# A nanobody against the loops of serine acetyltransferase

A glutamate sits amid a patch of loops on serine acetyltransferase from Coriobacteriia, offering a binder both a negative charge and a hydrogen-bond acceptor.

Target sequence: MNINADFVVAAGGKGFPRSLGTLLLNPCFHAVALFRLSALLYRGHLEPLAKIVWCLNRMLYHVDLDYKAKLAPGFRLVHGLGVVIGAGVVSEGPLTVYQGVTIGGSHGRHREDGRGGVFWQPHFGSDVTLYTNSCVFGPVYVGDGAIVKAARIVTEDVEPGRKI

Starting nanobody: EVQLVESGGGLVQPGGSLRLSCAASGFPIYAYALSWVRQAPGKGLEWIGRINAYGDINYNPSLQSLVTISRDNSKNTLYLQMNSLRAEDTATYYCARYTKYFNRMPYWGQGTTVTVSS

Co-folded model of the target and the binder:
């Protein structure tokens, strides 16, 4: 289920058979697929296998996509090299991430989520785009439709629709 | 442009059933949390339920036995099936796109009116 939407965004909306090229020849989609497999294995209590798949993703596609991250359907890598997404990252809808992006914690800081829980890594809404070499650190909310421009470092909340 | 258009309302007899539709454009419904909300005449808003991007559905406990939320991603359409309708279910029914982290529903439809009367 999750992989189907990932395939659609990677294929640019193309149907079969044009989408076959995405299945076979798009390394960014391959990296997303390996992430989904590793996350599935982790949730299936097969963490040693999840870690092997995570290692393969690092070796083959040069991405560090932690299998504990919760990324909604429609996760898309563009160019994809050198992306780091930490274990506590959550997205609520499509997230597009360009090469060199780092998403993670900020020195163990945590924040209450207003529902009795805590978080320490960024939580994204839907339709968020993170351009080349940008960073998002710490327990922050990045609202629907936000755009983070290239090389920007985000350490505080981003309102929906903001372009920073 | 993001749009939500409800349809399927009308006059229905008590005990009857009705299926409301919410046609979405400008975004894929599978990627967003969507809610059904209703407002009876002279009353405040009442949440019926929502479906999130992961496909999880949550209902208002007081309405759970009467309603079913579903979606058709190929038609980009959200549905609300209502059964065993009563006069107190007379209301305008809206679908809305929910923004979790900022507690906003920035996109609402115009609503469709359901009247339950003999």
């Amino acid at each position: 289920m999750n992989i189907n939407a990932d395939f659609v965004v990677a294929a640019g909306g193309k149907g079969f058979p044009r989408s076959l090229g995405t299945l076979l020849l798009n390394p960014c989609f391959h990296a997303v697929a390996l992430f989904r497999l590793s996350a599935l294995l982790y949730r299936g209590h097969l963490e040693p296998l999840a870690k092997i798949v995570w290692c393969l993703n690092r070796m083959l596609y040069h991405v560090d996509l932690d299998y504990k991250a919760k990324l909604a359907p429609g996760f898309r890598l563009v160019h994809g090299l050198g992306v780091v997404i930490g274990a506590g990252v959550v997205s609520e809808g499509p997230l597009t991430v360009y090469q060199g992006v780092t998403i993670g914690g900020s020195h163990g800081r945590h924040r209450e989520d207003g529902r009795g829980g805590v978080f320490w890594q960024p939580h994204f809404g839907s339709d968020v785009t993170l351009y080349t070499n940008s960073c998002v650190f710490g327990p922050v909310y990045v609202g629907d439709g936000a755009i983070v421009k290239a090389a920007r470092i985000v350490t505080e909340d981003v309102e929906p629709g903001r372009k920073i | 442009e993001v749009q939500l258009v409800e349809s399927g309302g009308g006059l229905v007899q008590p005990g009857g059933s009705l299926r409301l539709s919410c046609a979405a454009s400008g975004f894929p419904i599978y990627a967003y949390a969507l809610s059904w909300v209703r407002q009876a005449p002279g009353k405040g808003l009442e949440w019926i339920g929502r479906i999130n991007a992961y496909g999880d559905i949550n209902y208002n406990p007081s309405l759970q036995s009467l309603v079913t939320i579903s979606r058709d991603n190929s038609k980009n359409t959200l549905y609300l099936q209502m059964n065993s309708l009563r006069a107190e279910d007379t209301a305008t029914y809206y679908c809305a796109r929910y923004t979790k982290y900022f507690n906003r529903m920035p996109y609402w439809g115009q609503g469709t009116t359901v009247t339950v009367s003999s």

Residues are numbered sequentially along each chain, without an antibody scheme. All structures and binding outcomes here are computed estimates, and none has been measured.

That glutamate, target Glu92, meets Lys100 and Tyr101 in the nanobody's third binding loop, CDR3. CDR1 reaches target Ala5 and Asp127, while CDR2 lies along target Lys70 to Ala72. Each variant is built on the current lead, initially the starting nanobody, and compared with it.

## The binding loops and their acidic neighbors

Y32K+A53V replaces CDR1 Tyr32, which hydrogen-bonds to target Asp127, and CDR2 Ala53, which grazes target Ala72, Pro73 and Glu92. The predicted effect is strongly negative. No reliable binding arrangement emerges, so the lost ring and crowding by valine are both possible causes.

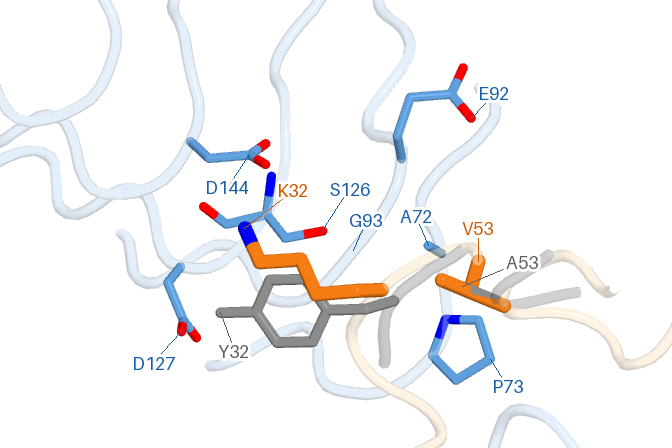
Y32K+A53V is laid onto the earlier design's pose near target Ala72, Glu92 and Asp127, with old side chains gray, new ones orange and target residues blue. Dashes in these pictures mark polar contacts in a single prediction; the text counts only contacts that most of the models share.

T99D changes a CDR3 threonine that touches and hydrogen-bonds to target Asp144. A large positive effect is predicted, and this variant becomes the current lead. The aspartate bonds to the backbone of Asp144, while binder Arg97 gains a salt bridge to target Asp127 and binder Tyr54 adds contacts with target Lys70 and Leu71. Better seating across the site may outweigh the repulsion between the two aspartates.

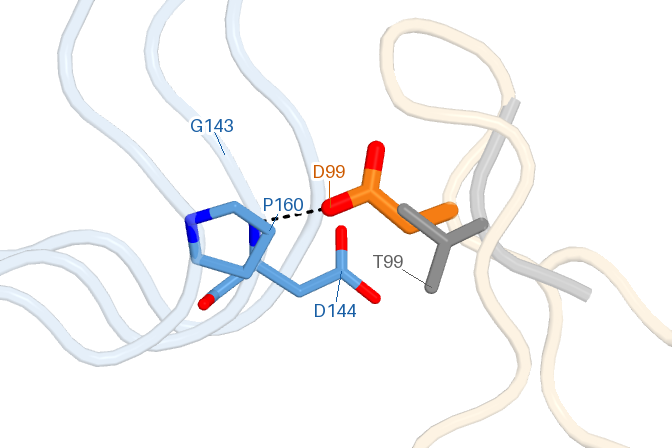
T99D is shown with target Gly143, Asp144 and Pro160.

In CDR2, N52F+Y54W replaces Asn52, which brushes target Glu92, and Tyr54, which hydrogen-bonds to the target backbone at Lys70, Leu71, Ala72 and Ser91. The prediction is sharply negative. The nanobody cannot be placed with confidence, perhaps because the larger side chains do not fit against these loops.

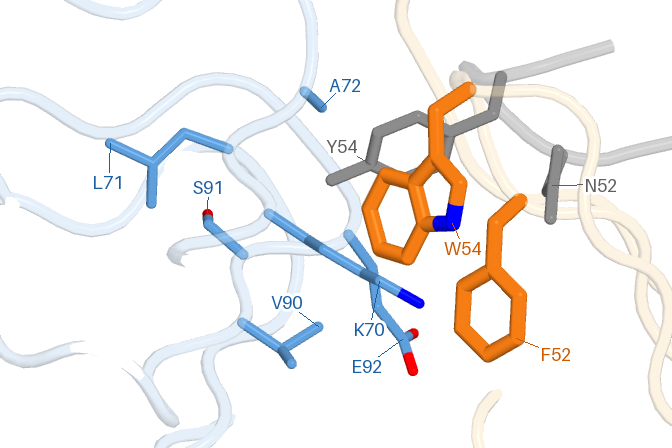
N52F+Y54W appears beside target Lys70, Ala72, Ser91 and Glu92.

Y32A+A53S removes the binder ring lying on target Pro94, Ser126 and Asp127, and adds a hydroxyl to the binder alanine near target Ala72. This pair has a strongly negative predicted effect. Losing the ring is a plausible cause, but the complex is too uncertain to separate the swaps.

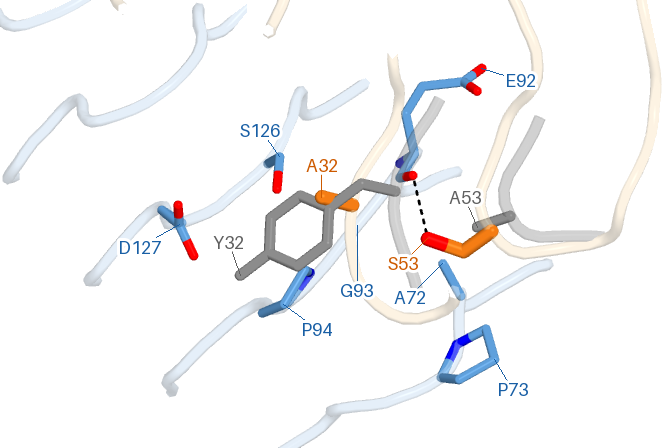
Y32A+A53S is drawn with target Ala72, Pro94, Ser126 and Asp127.

N58E adds a charge at a CDR2 position with no lasting target contact. The predicted effect is neutral, and the current lead stays. Glutamate finds no steady partner either, which probably explains the indifference.

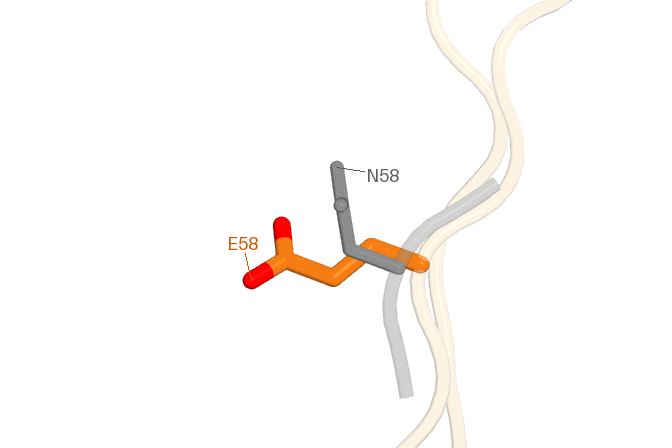
N58E is shown with no target residue close enough to draw.

R104Y replaces a CDR3 arginine that forms a salt bridge with target Glu159 and rests on Pro160. Its predicted effect is large and negative. Tyrosine keeps the proline contact but loses the charge pair, apparently without compensation in this background.

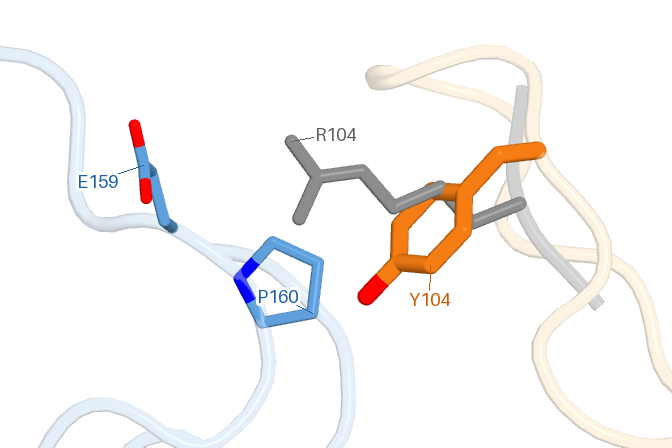
R104Y is shown beside target Glu159 and Pro160.

## Around target Glu92

Y32A+K100E removes the binder ring at target Asp127 and reverses the charge of binder Lys100, the salt-bridge partner of target Glu92. The computed outcome is strongly negative. No dependable complex is modelled; repulsion between glutamates is a reasonable suspect, though the missing ring may also contribute.

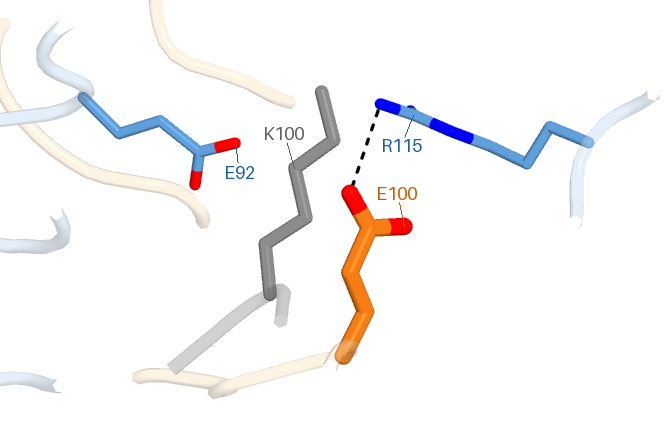
K100E is drawn with target Glu92 and Arg115.

A31T+K100H enlarges binder Ala31, which lightly touches target Pro73 and Pro94, and puts histidine in place of the lysine paired with target Glu92. The predicted effect is heavily negative, and the binding geometry is uncertain. Histidine is shorter than lysine and mostly uncharged, so it probably serves the glutamate poorly, while threonine's share is unknown.

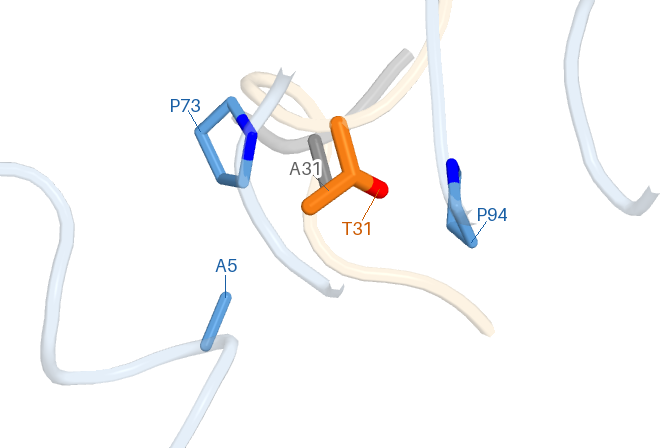
A31T appears near target Ala5, Pro73 and Pro94.

Y54F+Y98D removes the hydroxyl from binder Tyr54, which bonds to the target backbone, and replaces binder Tyr98, which skims target Asp144. A strongly negative effect is predicted. Phenylalanine still lies against target Lys70 to Ala72 and reaches Glu92, but the hydrogen bonds vanish. Their loss or the added charge may be costly in this setting.

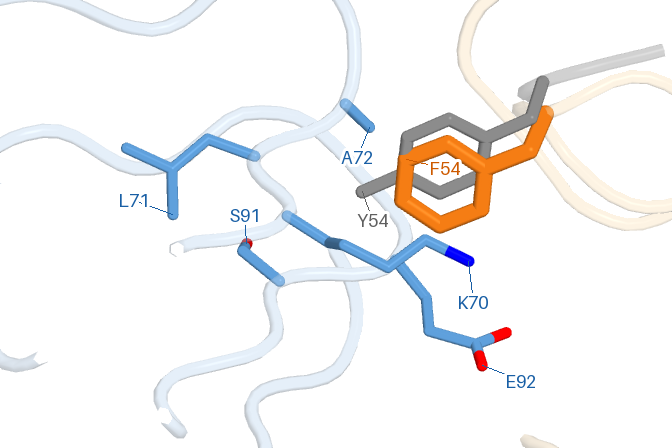
Y54F is shown with target Lys70, Leu71, Ala72, Ser91 and Glu92.

Y30M+K100H changes binder Tyr30, resting on target Ala5, along with the lysine at target Glu92. Here the prediction is negative. Both new residues touch the same partners, but the salt bridge is gone, a likely part of the cost.

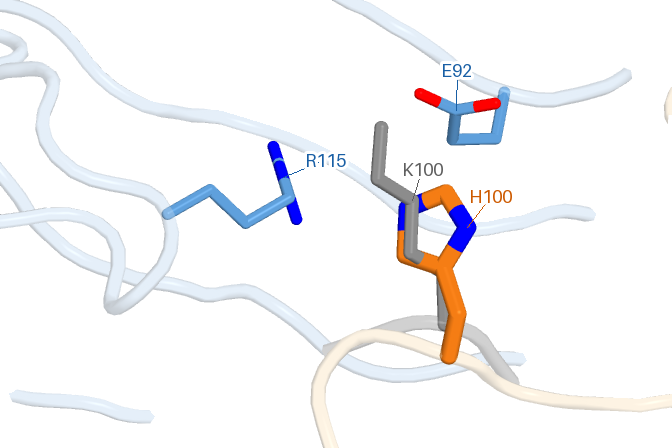
K100H is shown beside target Glu92 and Arg115.

Y54F+R104Y replaces both the binder tyrosine bonded to the target backbone and the arginine paired with target Glu159. The predicted effect is positive, and both swaps enter the current lead. Binder Phe54 contacts target Lys70 to Ala72 and Glu92, binder Tyr104 rests on target Pro160, and binder Tyr30 gains target Pro73. These contacts also occur in the unfavorable variants carrying either swap, so they do not explain the reversal. A swap's value can evidently depend on its companions.

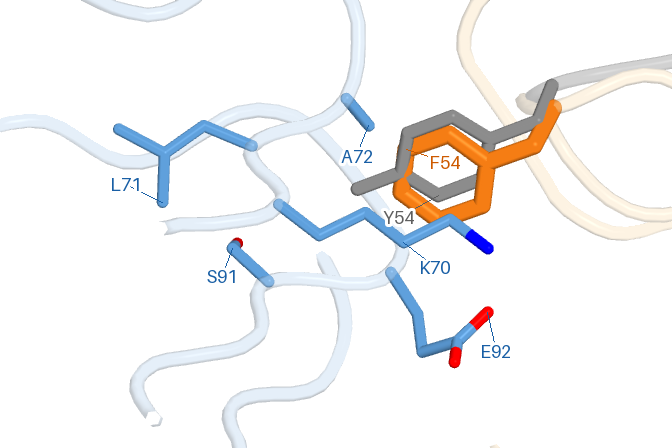
Y54F is drawn against target Lys70 to Ala72 and Glu92.

## CDR3 and its flanks

Y98D+M105Y alters binder Tyr98, in slight contact with target Asp144, and binder Met105, which has no steady partner. The computed effect is positive, and both swaps are carried forward. Neither new residue holds the target, but binder Tyr30 gains target Asn2, and binder Asp99 no longer sits close to the charge of target Asp144. The benefit may come indirectly through loop shape.

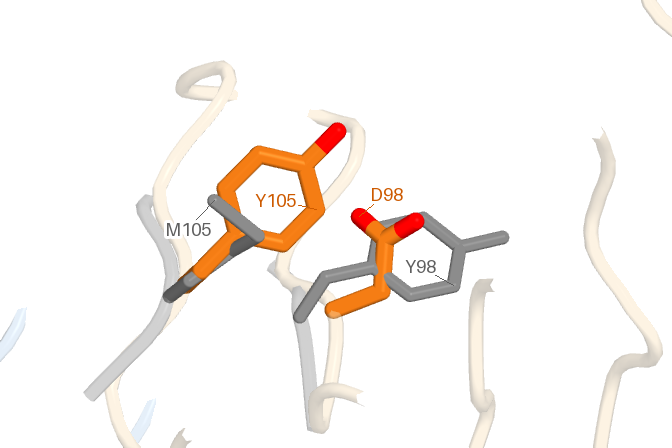
Y98D+M105Y is shown with no target residue near enough to draw.

K100Y exchanges the binder lysine that pairs with target Glu92 but also lies near positively charged target Arg115. The swap is predicted to have a negative effect. Tyrosine touches both residues and bonds to Arg115 through its backbone, yet this apparently cannot replace the salt bridge.

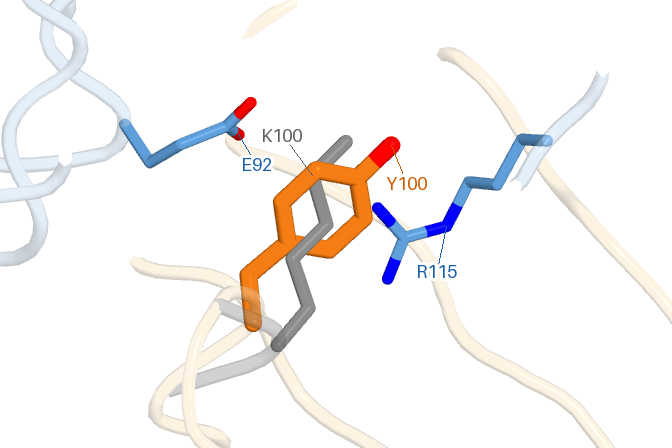
K100Y appears with target Glu92 and Arg115.

D56E+F102E lengthens CDR2 Asp56, which grazes target Lys70, and replaces CDR3 Phe102, which nestles against target Tyr141, Gly143, Glu159 and Pro160. The predicted effect is strongly negative. Binder Glu56 gains a salt bridge to Lys70, but binder Glu102 loses the ring's packing and approaches target Asp157, while binder Tyr101 releases target Glu92. Placing an acid on this already acidic surface is the likelier problem.

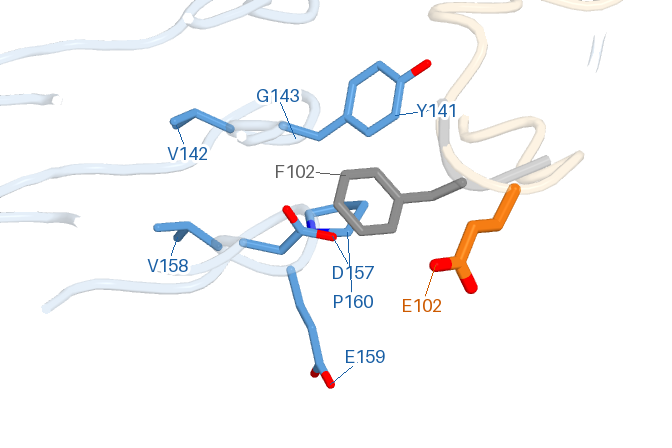
F102E is shown among target Tyr141, Asp157, Glu159 and Pro160.

D99N+F102W neutralizes the binder aspartate bonded to the backbone of target Asp144 and enlarges the ring on target Tyr141. The modelled effect is large and negative. Asparagine still bonds to Asp144, though no longer to its backbone, and tryptophan leaves Tyr141 while reaching target Asp157 and Val158. Either change could unsettle CDR3.

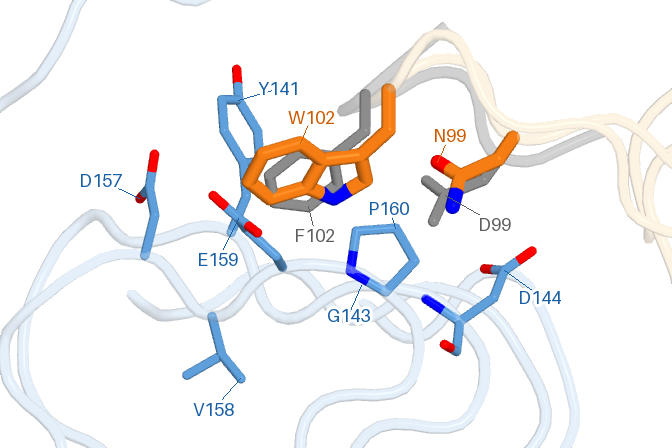
D99N+F102W is drawn with target Tyr141, Asp144, Asp157 and Pro160.

Y101F removes only the hydroxyl of binder Tyr101, which hydrogen-bonds to target Glu92 and lies against His123, Phe124 and Tyr141. The prediction is strongly negative. The ring keeps most of its neighbors but loses the bond and the Phe124 contact, and binder Phe54 also leaves Glu92. The hydroxyl therefore seems to help organize the center of the interface.

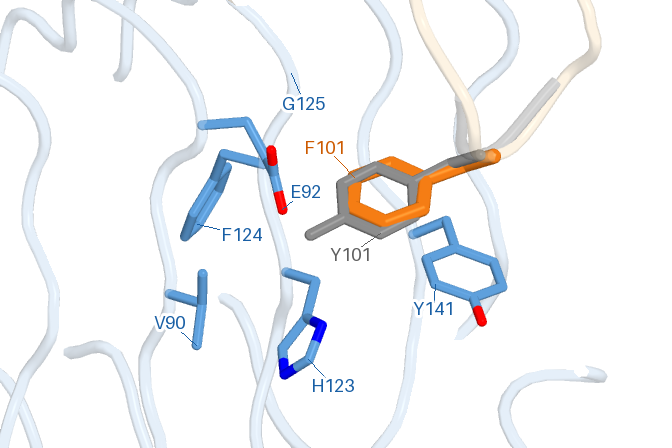
Y101F appears among target Glu92, His123, Phe124 and Tyr141.

## CDR1 at the target's amino terminus

Y30M+A31T changes two binder residues touching target Pro73, of which Tyr30 also contacts target Asn2 and hydrogen-bonds to Asn4 and the Ala5 backbone. A negative effect is predicted. Threonine keeps the proline contact, while methionine only brushes it and makes neither bond, suggesting that the missing tyrosine matters.

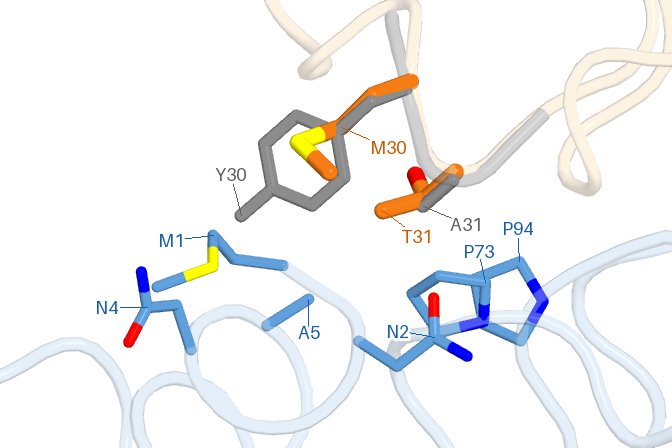
Y30M+A31T is shown with target Asn2, Asn4, Ala5 and Pro73.

## The whole interface

The best design overall carries Y54F+Y98D+T99D+R104Y+M105Y. Its predicted binding is far better than that of the start, and its interface is modelled with confidence.

Final sequence: EVQLVESGGGLVQPGGSLRLSCAASGFPIYAYALSWVRQAPGKGLEWIGRINAFGDINYNPSLQSLVTISRDNSKNTLYLQMNSLRAEDTATYYCARDDKYFNYYPYWGQGTTVTVSS

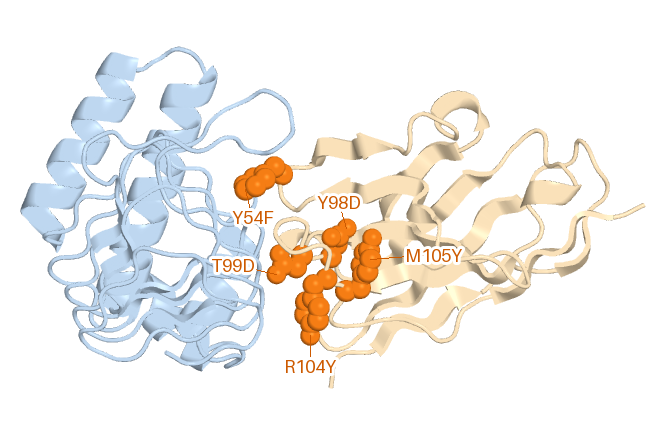
The final complex has the target in pale blue and the binder in pale orange, with side chains that differ from the start as orange spheres.

The predictions favor a binder that meets target Glu92 with both a positive charge at position 100 and a tyrosine at 101. Beside them, they favor binder Asp99 at the backbone of target Asp144 and binder Phe102 against target Tyr141 and Pro160. In CDR1, tyrosines at 30 and 32 supply packing and hydrogen bonds, although the evidence for them, as for Phe102, comes from paired swaps. Binder Phe54 and Tyr104 are favored together, with Asp98 and Tyr105 added on that background.

The predictions argue against removing the charge at binder position 100 or the hydroxyl at 101, and against introducing Tyr104 alone. More tentatively, they disfavor an acid or a larger ring at 102, loss of the CDR1 tyrosines, and extra bulk at binder positions 52 to 54.